# Mutating a minibinder against a YugN-like protein

Target, a YugN-like family protein from Paenibacillus: MIIDNTGLNGMTSDLAHLDESAEKLGFVRWQWEYYRATYDLKLEDRTNQADYFLRISTRAIEGKLESPDAVLAIESVYIGRATFPHGMEYESTIPQPIMNTANQRLQDLKALLA

Starting binder, a 63-residue minibinder: GEEEELEILEEMLMRMEVLKEELFDLIEAGKMDSPEYKELKAELKSANREYIKYKKKFEEENQ

Co-folded model of the target and the binder:
């Protein structure tokens, strides 16, 4: 599910600042290309024994993701249910408490990047 | 051959997923300042770099 109206889309940051800000909030950077990465936050729903990933997708607009001086732009934010053994799917309804936590973490990240 | 190279890529990807899950376990336990967290984060960064290098080499050889 895409989360719109976060105020994050189009924001830019150098890699070092974005990593530090996102890490403070519990995100882990996932990278599989030189120019793209996601910042993933695992949200546990103990009531339903399910996990969700809040994912912020980014693209390098200057430099490569190996350099702390690279500049990343946030492209999109989405949330999905974690799948076994790993991965996520976007068809499950996201519980409101999980959405509330996700939205708070996104606002906290926006404040750190400002 | 190509089949063995794809298996190596898959193994690298699986290792990165394990490291990511271990990091989330430490985050949930409140251990982001621990030496263990710092080591796993560095290990994931290194694994990501090696995966991207190998994947790029594989793609160049098969185009």
């Amino acid at each position: 599910m895409i989360i719109d109206n976060t105020g994050l889309n189009g924001m830019t940051s150098d890699l070092a600042h974005l990593d530090e800000s996102a890490e403070k909030l519990g995100f882990v950077r996932w990278q599989w290309e030189y120019y793209r990465a996601t910042y993933d936050l695992k949200l546990e729903d103990r009531t339903n024994q399910a996990d969700y990933f809040l994912r912020i997708s980014t693209r390098a607009i200057e430099g490569k993701l190996e350099s702390p001086d690279a500049v990343l732009a946030i492209e999109s934010v989405y949330i999905g249910r974690a799948t076994f053994p790993h991965g996520m799917e976007y068809e499950s309804t996201i519980p409101q408490p999980i959405m509330n936590t996700a939205n708070q973490r996104l606002q906290d990240l926006k404040a750190l990047l400002a | 051959g190509e089949e063995e190279e794809l298996e190596i890529l898959e193994e690298m990807l699986m290792r990165m997923e394990v490291l990511k899950e271990e990091l989330f376990d430490l985050i949930e336990a409140g251990k982001m300042d621990s030496p263990e967290y710092k080591e796993l984060k560095a290990e994931l960064k290194s694994a990501n770099r090696e995966y991207i290098k190998y994947k790029k080499k594989f793609e160049e050889e098969n185009q």

The site centered on a stretch of target strands and loops bearing Val28, Trp30, Trp32, Tyr34 and Phe53, with charged Asp40, Lys42 and Glu44 alongside. Two binder helices lay against it. All structures and outcomes here were computed, and none was checked by experiment. Each variant was built on the working design, the best so far, and compared with it.

## Glu17Lys and Phe24Met

Binder Glu17 touched target Trp30 and His86, while binder Phe24 sat among target Val28, Asp40, Leu41, Lys42 and Phe53. Predicted binding was greatly reduced, and no reliable complex emerged. Flexible methionine may have replaced the ring poorly, though the charge reversal could also have contributed.

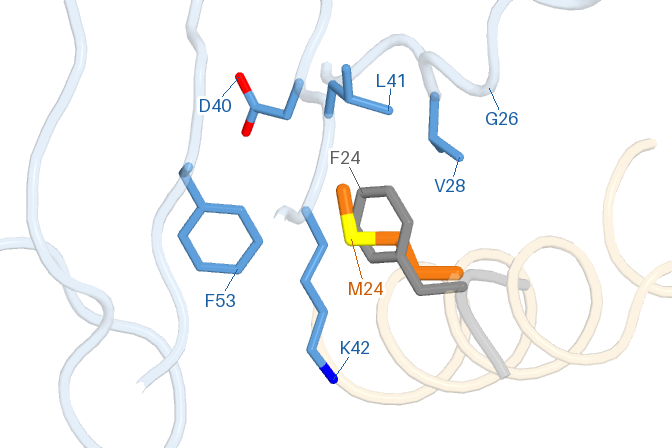
Phe24Met near target Val28, Lys42 and Phe53, with the old side chain gray, the new one orange and target residues blue. The close-ups each come from a single predicted structure, whose polar contacts are dashed; some don't hold up in repeat predictions, and the text doesn't count them.

## Tyr51Met and Lys56His

On the binder's second helix, Tyr51 rested on target Trp32 and Lys56 on target Tyr34. Predicted binding was unchanged. Both replacements kept their partners, suggesting some freedom at these positions. Neither was carried forward.

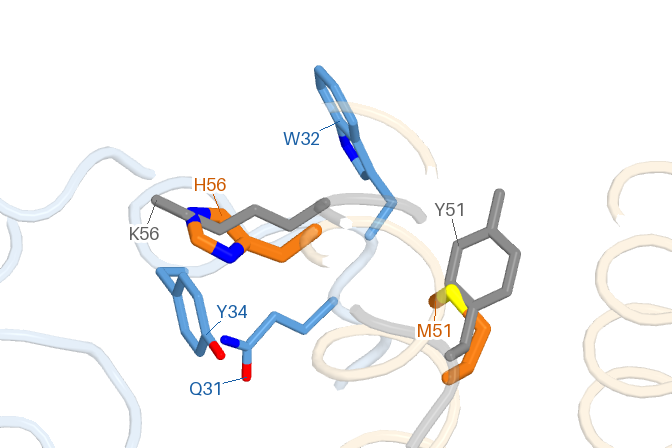
Tyr51Met and Lys56His beside target Trp32 and Tyr34.

## Glu17Met and Glu28Asn

Binder Glu17 lay against target Trp30 and His86, and binder Glu28 was close to the like-charged target Glu44. This variant was predicted to bind better and became the working design. Met17 kept the same neighbors, and Asn28 settled against Glu44. A nonpolar chain beside tryptophan and the removal of a repelling charge may both have helped, although binder Asp25 now approached Glu44.

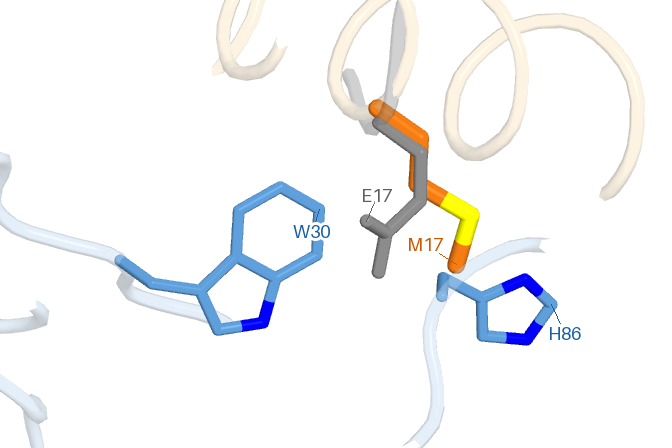
Glu17Met beside target Trp30 and His86.

## Leu13Tyr and Lys56Trp

Binder Leu13 touched target Trp30, and binder Lys56 touched target Tyr34. The pair was predicted to be harmless but offered no gain, so it was dropped. The larger rings reached only the same partners.

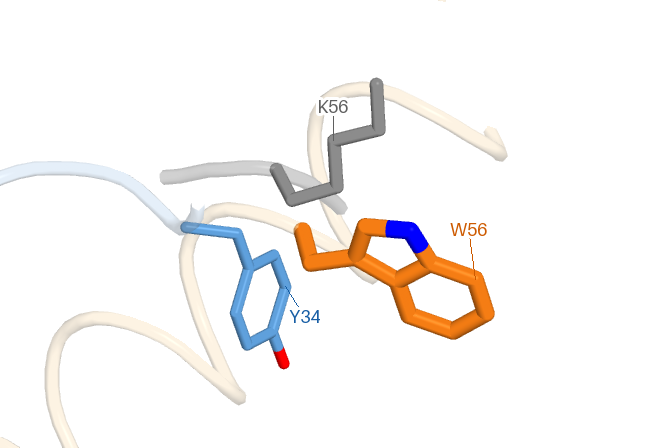
Lys56Trp beside target Tyr34.

## Lys20Asp and Phe24Ile

Binder Lys20 leaned on target Trp30 and formed a salt bridge with target Asp40. One turn along, Phe24 lay on the target strands around Val28 and Phe53. The variant was predicted to bind far worse and could not be placed with confidence. Aspartate would probably repel Asp40, and branched isoleucine might not cover the same surface as a ring.

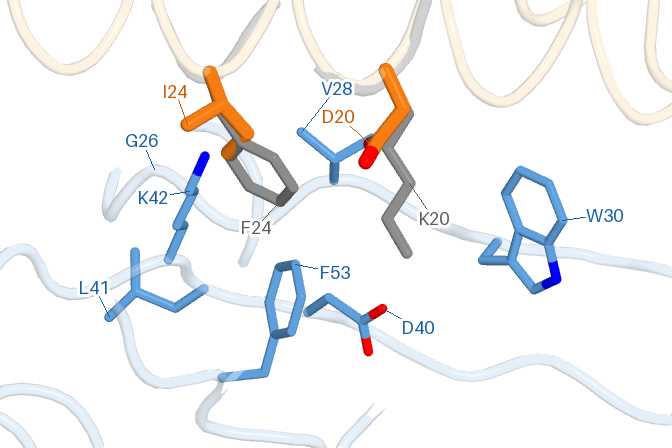
Phe24Ile and Lys20Asp overlaid on the working design's pose, near target Val28, Asp40 and Phe53.

## Asn28Leu and Tyr51Phe

Binder Asn28 contacted target Glu44, and binder Tyr51 contacted target Trp32. These mutations left predicted binding unchanged and were not kept. Leu28 also reached target Lys42, and Phe51 stayed on Trp32, but binder Lys55 lost a hydrogen bond to the Trp32 backbone. The tyrosine hydroxyl appeared dispensable.

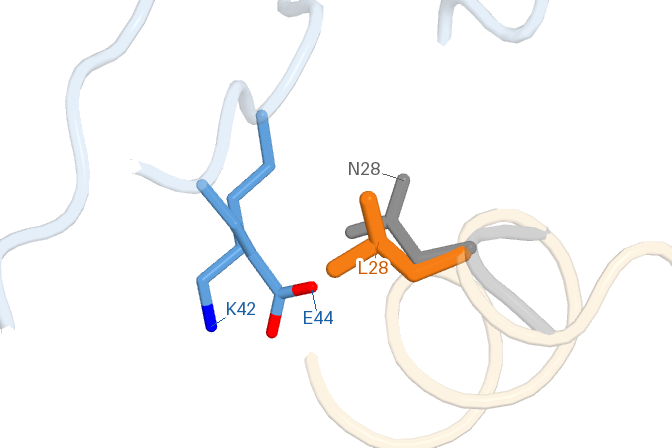
Asn28Leu beside target Lys42 and Glu44.

## Met32Ile and Ile52Ala

Met32, in the binder's loop, grazed target Glu23, Lys24 and Gly26. Binder Ile52 lay along the target loop from Gln31 to Tyr34. The combination was computed to be unfavorable. Ile32 only brushed Glu23, and Ala52 lost Gln31 and Trp32, while the backbone bond from binder Lys55 also disappeared. Alanine was plausibly too small for this loop.

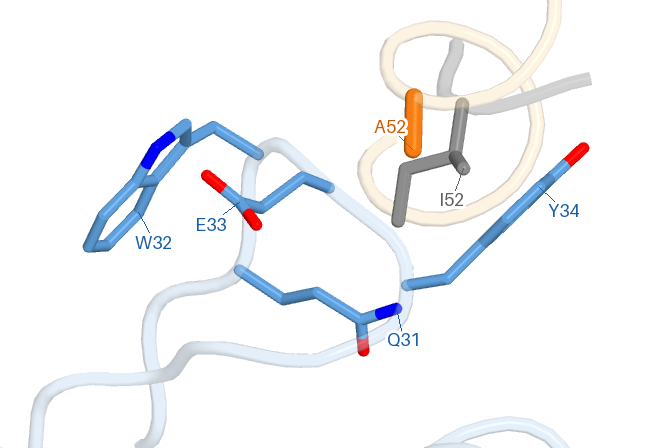
Ile52Ala against target Gln31, Trp32, Glu33 and Tyr34.

## Lys53Arg and Lys56Pro

Binder Lys53 skimmed target Tyr34, which binder Lys56 touched more fully. Predicted binding was reduced. Arg53 gained a salt bridge to target Glu66, and Pro56 still met Tyr34, so the contacts did not explain the loss. Proline lacks a backbone NH and may have disturbed the helix.

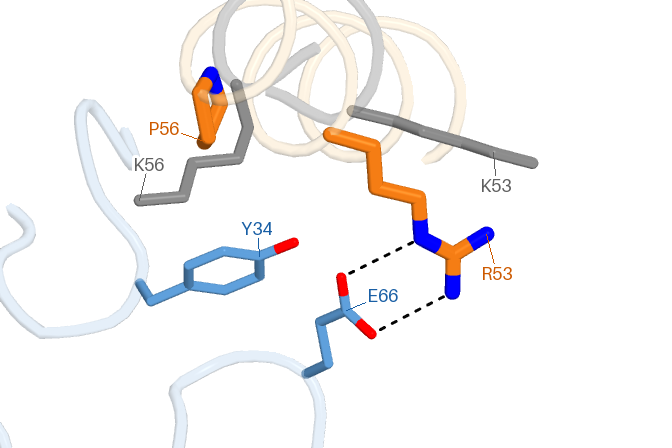
Lys56Pro and Lys53Arg near target Tyr34 and Glu66.

## Lys20Arg and Tyr51Met

Binder Lys20 touched target Trp30 and paired with Asp40, close to the target's positive Arg55. Binder Tyr51 sat on target Trp32. Predicted binding was improved, and both mutations entered the working design.

Arg20 kept the salt bridge and extended to target Phe53, while Met51 remained on Trp32. Elsewhere, binder Leu13 reached Trp32, binder Lys45 paired with target Glu23, and binder Glu59 hydrogen-bonded to target Tyr34. Arginine's broad, flat tip may suit these aromatic surroundings, but its effect was not isolated.

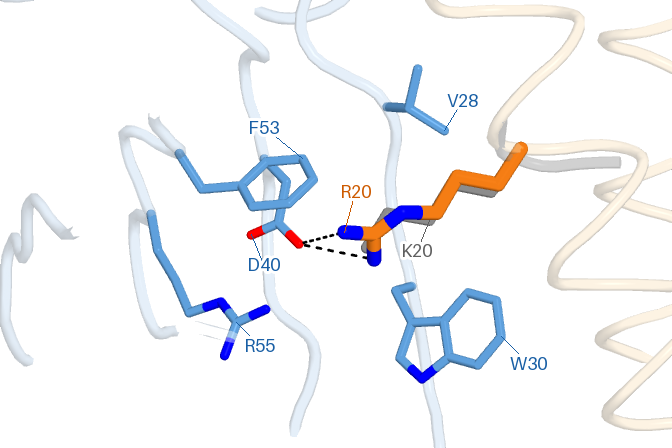
Lys20Arg among target Trp30, Asp40, Phe53 and Arg55.

## Leu13Tyr and Lys56His

Binder Leu13 now rested on target Trp32, and binder Lys56 on target Tyr34, near the target's Lys64. Together the mutations were predicted to be harmful. Tyr13 met target Trp30 instead, and His56 stayed on Tyr34. Binder Arg20 lost Trp30, and binder Glu59 lost its bond to Tyr34. Each mutation had been tolerated in an earlier pairing, so the cost probably depended on context.

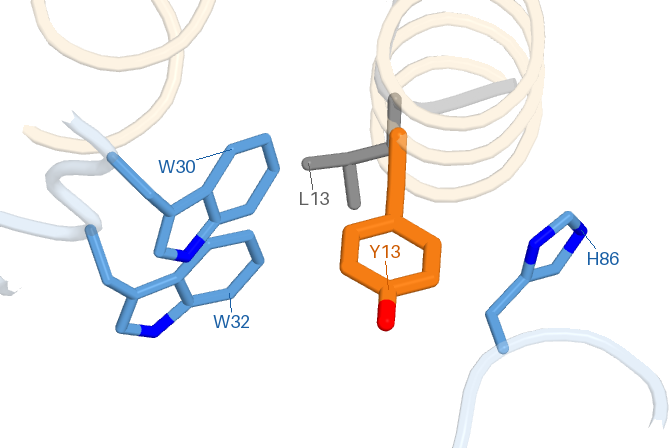
Leu13Tyr near target Trp30, Trp32 and His86.

## Ile52Val and Lys55Arg

Binder Ile52 touched target Gln31, Trp32 and Tyr34. Binder Lys55 lay on Trp32 and hydrogen-bonded to its backbone. Predicted binding held steady, and the working design stood. These conservative replacements preserved those contacts, and Val52 added target Glu33, although binder Glu59 lost its bond to Tyr34. Valine apparently supplied enough bulk.

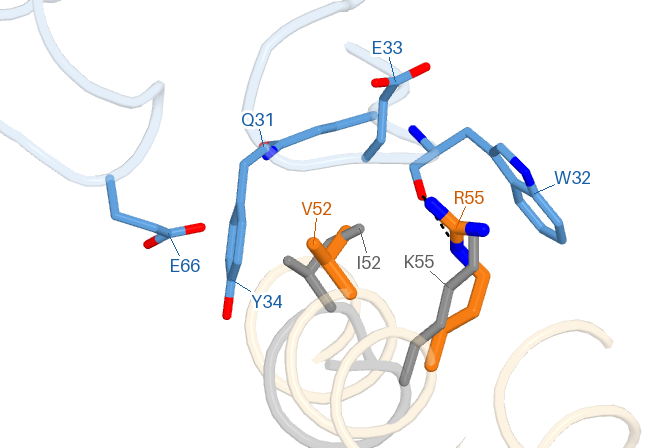
Ile52Val and Lys55Arg along the target loop from Gln31 to Tyr34.

## Arg20Lys and Phe24Pro

Binder Arg20 paired with target Asp40 and shared target Phe53 with the ring of binder Phe24. The mutations were computed to be highly unfavorable, leaving no trustworthy binding mode. Lysine had served at position 20 before, so proline was the likelier cause, removing the ring and probably distorting the first helix.

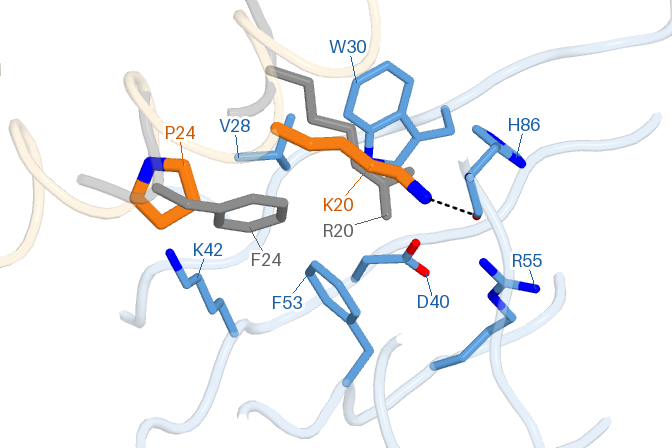
Arg20Lys and Phe24Pro near target Val28, Trp30, Asp40 and Phe53.

## Leu44Tyr and Asn48Ser

Binder Leu44 made only glancing contact with target Val28 and Arg29, while binder Asn48 hydrogen-bonded to the backbone of target Gln31. The variant was predicted to bind better and replaced the working design.

Tyr44 lay against Val28 and hydrogen-bonded to the Arg29 backbone. Ser48 had no lasting target contact, and binder Leu9 gained target Trp32. Tyrosine's reach and hydroxyl offered a likely explanation, though the smaller serine may have made room.

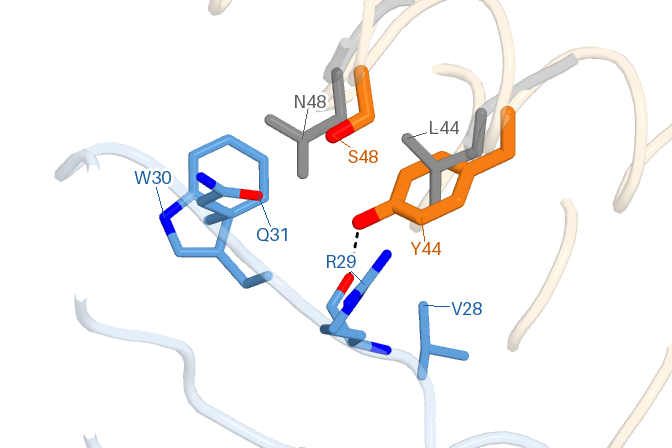
Leu44Tyr and Asn48Ser beside target Val28, Arg29 and Gln31.

## Leu9Trp and Lys55Ile

Binder Leu9 and Lys55 both touched target Trp32, and the lysine also bonded to its backbone. Predicted binding was sharply reduced. Trp9 scarcely reached Trp32, and Ile55 touched it without the hydrogen bond. Binder Leu13 lost Trp32 too, and binder Glu59 lost its bond to target Tyr34. The fit around this loop seemed to have loosened, through either mutation or both.

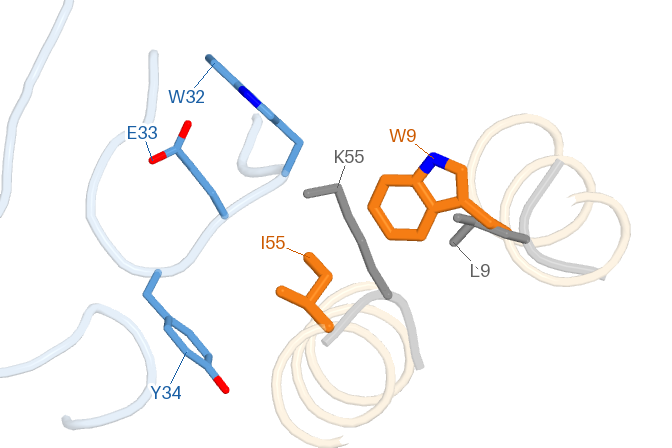
Lys55Ile and Leu9Trp near target Trp32, Glu33 and Tyr34.

## Leu13Tyr and Lys56His with Tyr44 and Ser48 in place

Binder Leu13 now spanned target Trp30 and Trp32. Binder Lys56 touched target Tyr34 and made a backbone hydrogen bond with it. Again the pair was predicted to bind worse. Tyr13 kept both tryptophans, but His56 lacked the backbone bond, and binder Glu59 lost its own bond to Tyr34. A weaker hold on that tyrosine may have contributed, although losing the Glu59 bond had been tolerated before.

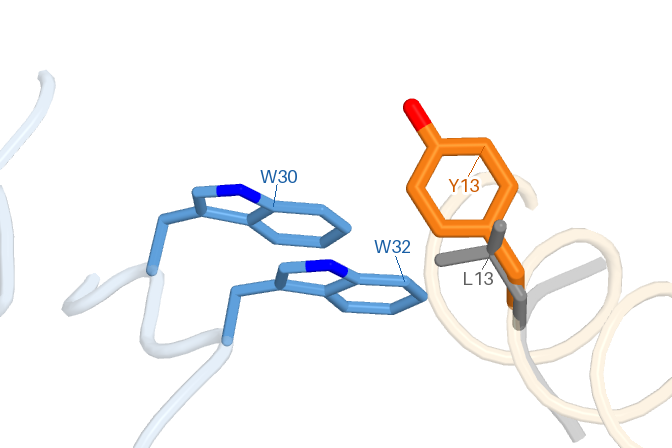
Leu13Tyr beside target Trp30 and Trp32.

## Arg20Lys and Phe24Tyr

Binder Arg20 touched target Trp30 and Phe53 and paired with Asp40, beside binder Phe24 on the target strands. Predicted binding was unchanged, so neither mutation was kept. Lys20 retained the salt bridge but traded the aromatic contacts for target Val28. Tyr24 kept all of phenylalanine's partners and added a hydrogen bond to the Asp40 backbone. Conserving the ring and the charge probably preserved the fit.

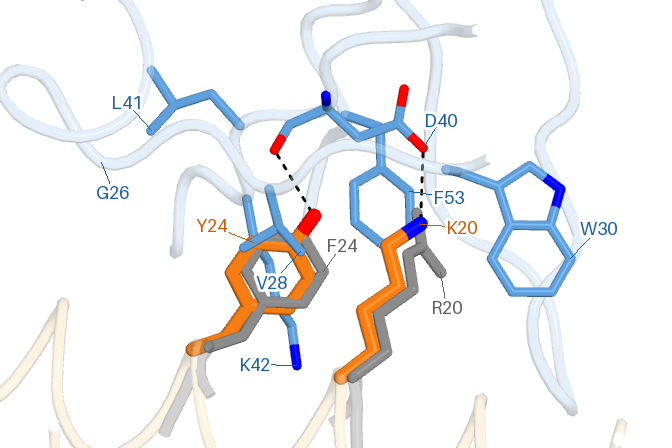
Phe24Tyr and Arg20Lys among target Val28, Trp30, Asp40 and Phe53.

## The final design

The best design carried Glu17Met, Lys20Arg, Glu28Asn, Leu44Tyr, Asn48Ser and Tyr51Met. It was predicted to bind far better than the starting binder, with a confidently modelled interface.

Final binder: GEEEELEILEEMLMRMMVLREELFDLINAGKMDSPEYKELKAEYKSASREMIKYKKKFEEENQ

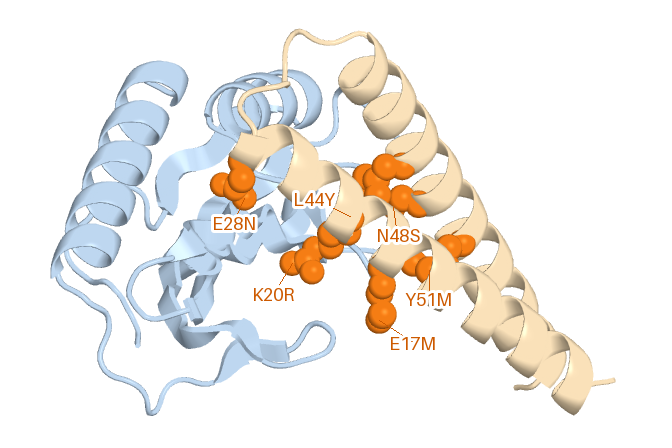
The whole final complex, with the target pale blue, the binder pale orange and side chains that differ from the start as orange spheres.

## What this target wants from a binder

On the binder's first helix, the predictions favored an aromatic ring at position 24, over target Val28 and Phe53, and arginine or lysine at 20, facing target Asp40. They also favored leucine and methionine at 9, 13, 16 and 17 around target Trp30 and Trp32, and an uncharged residue at 28 near target Glu44.

On the second helix, they favored tyrosine at 44, paired with serine at 48, to reach the target's Arg29 backbone. Isoleucine or valine suited 52, and lysine or arginine at 55 could bond to the target's Trp32 backbone. Position 51 accepted methionine or an aromatic ring.

Because mutations came in pairs, individual effects remained inferences. With that caution, the predictions argued against losing the ring at 24, placing an acid at 20, shrinking 52 to alanine or putting proline in either helix. Tryptophan at 9 with isoleucine at 55, and tyrosine at 13 with histidine at 56, were also disfavored.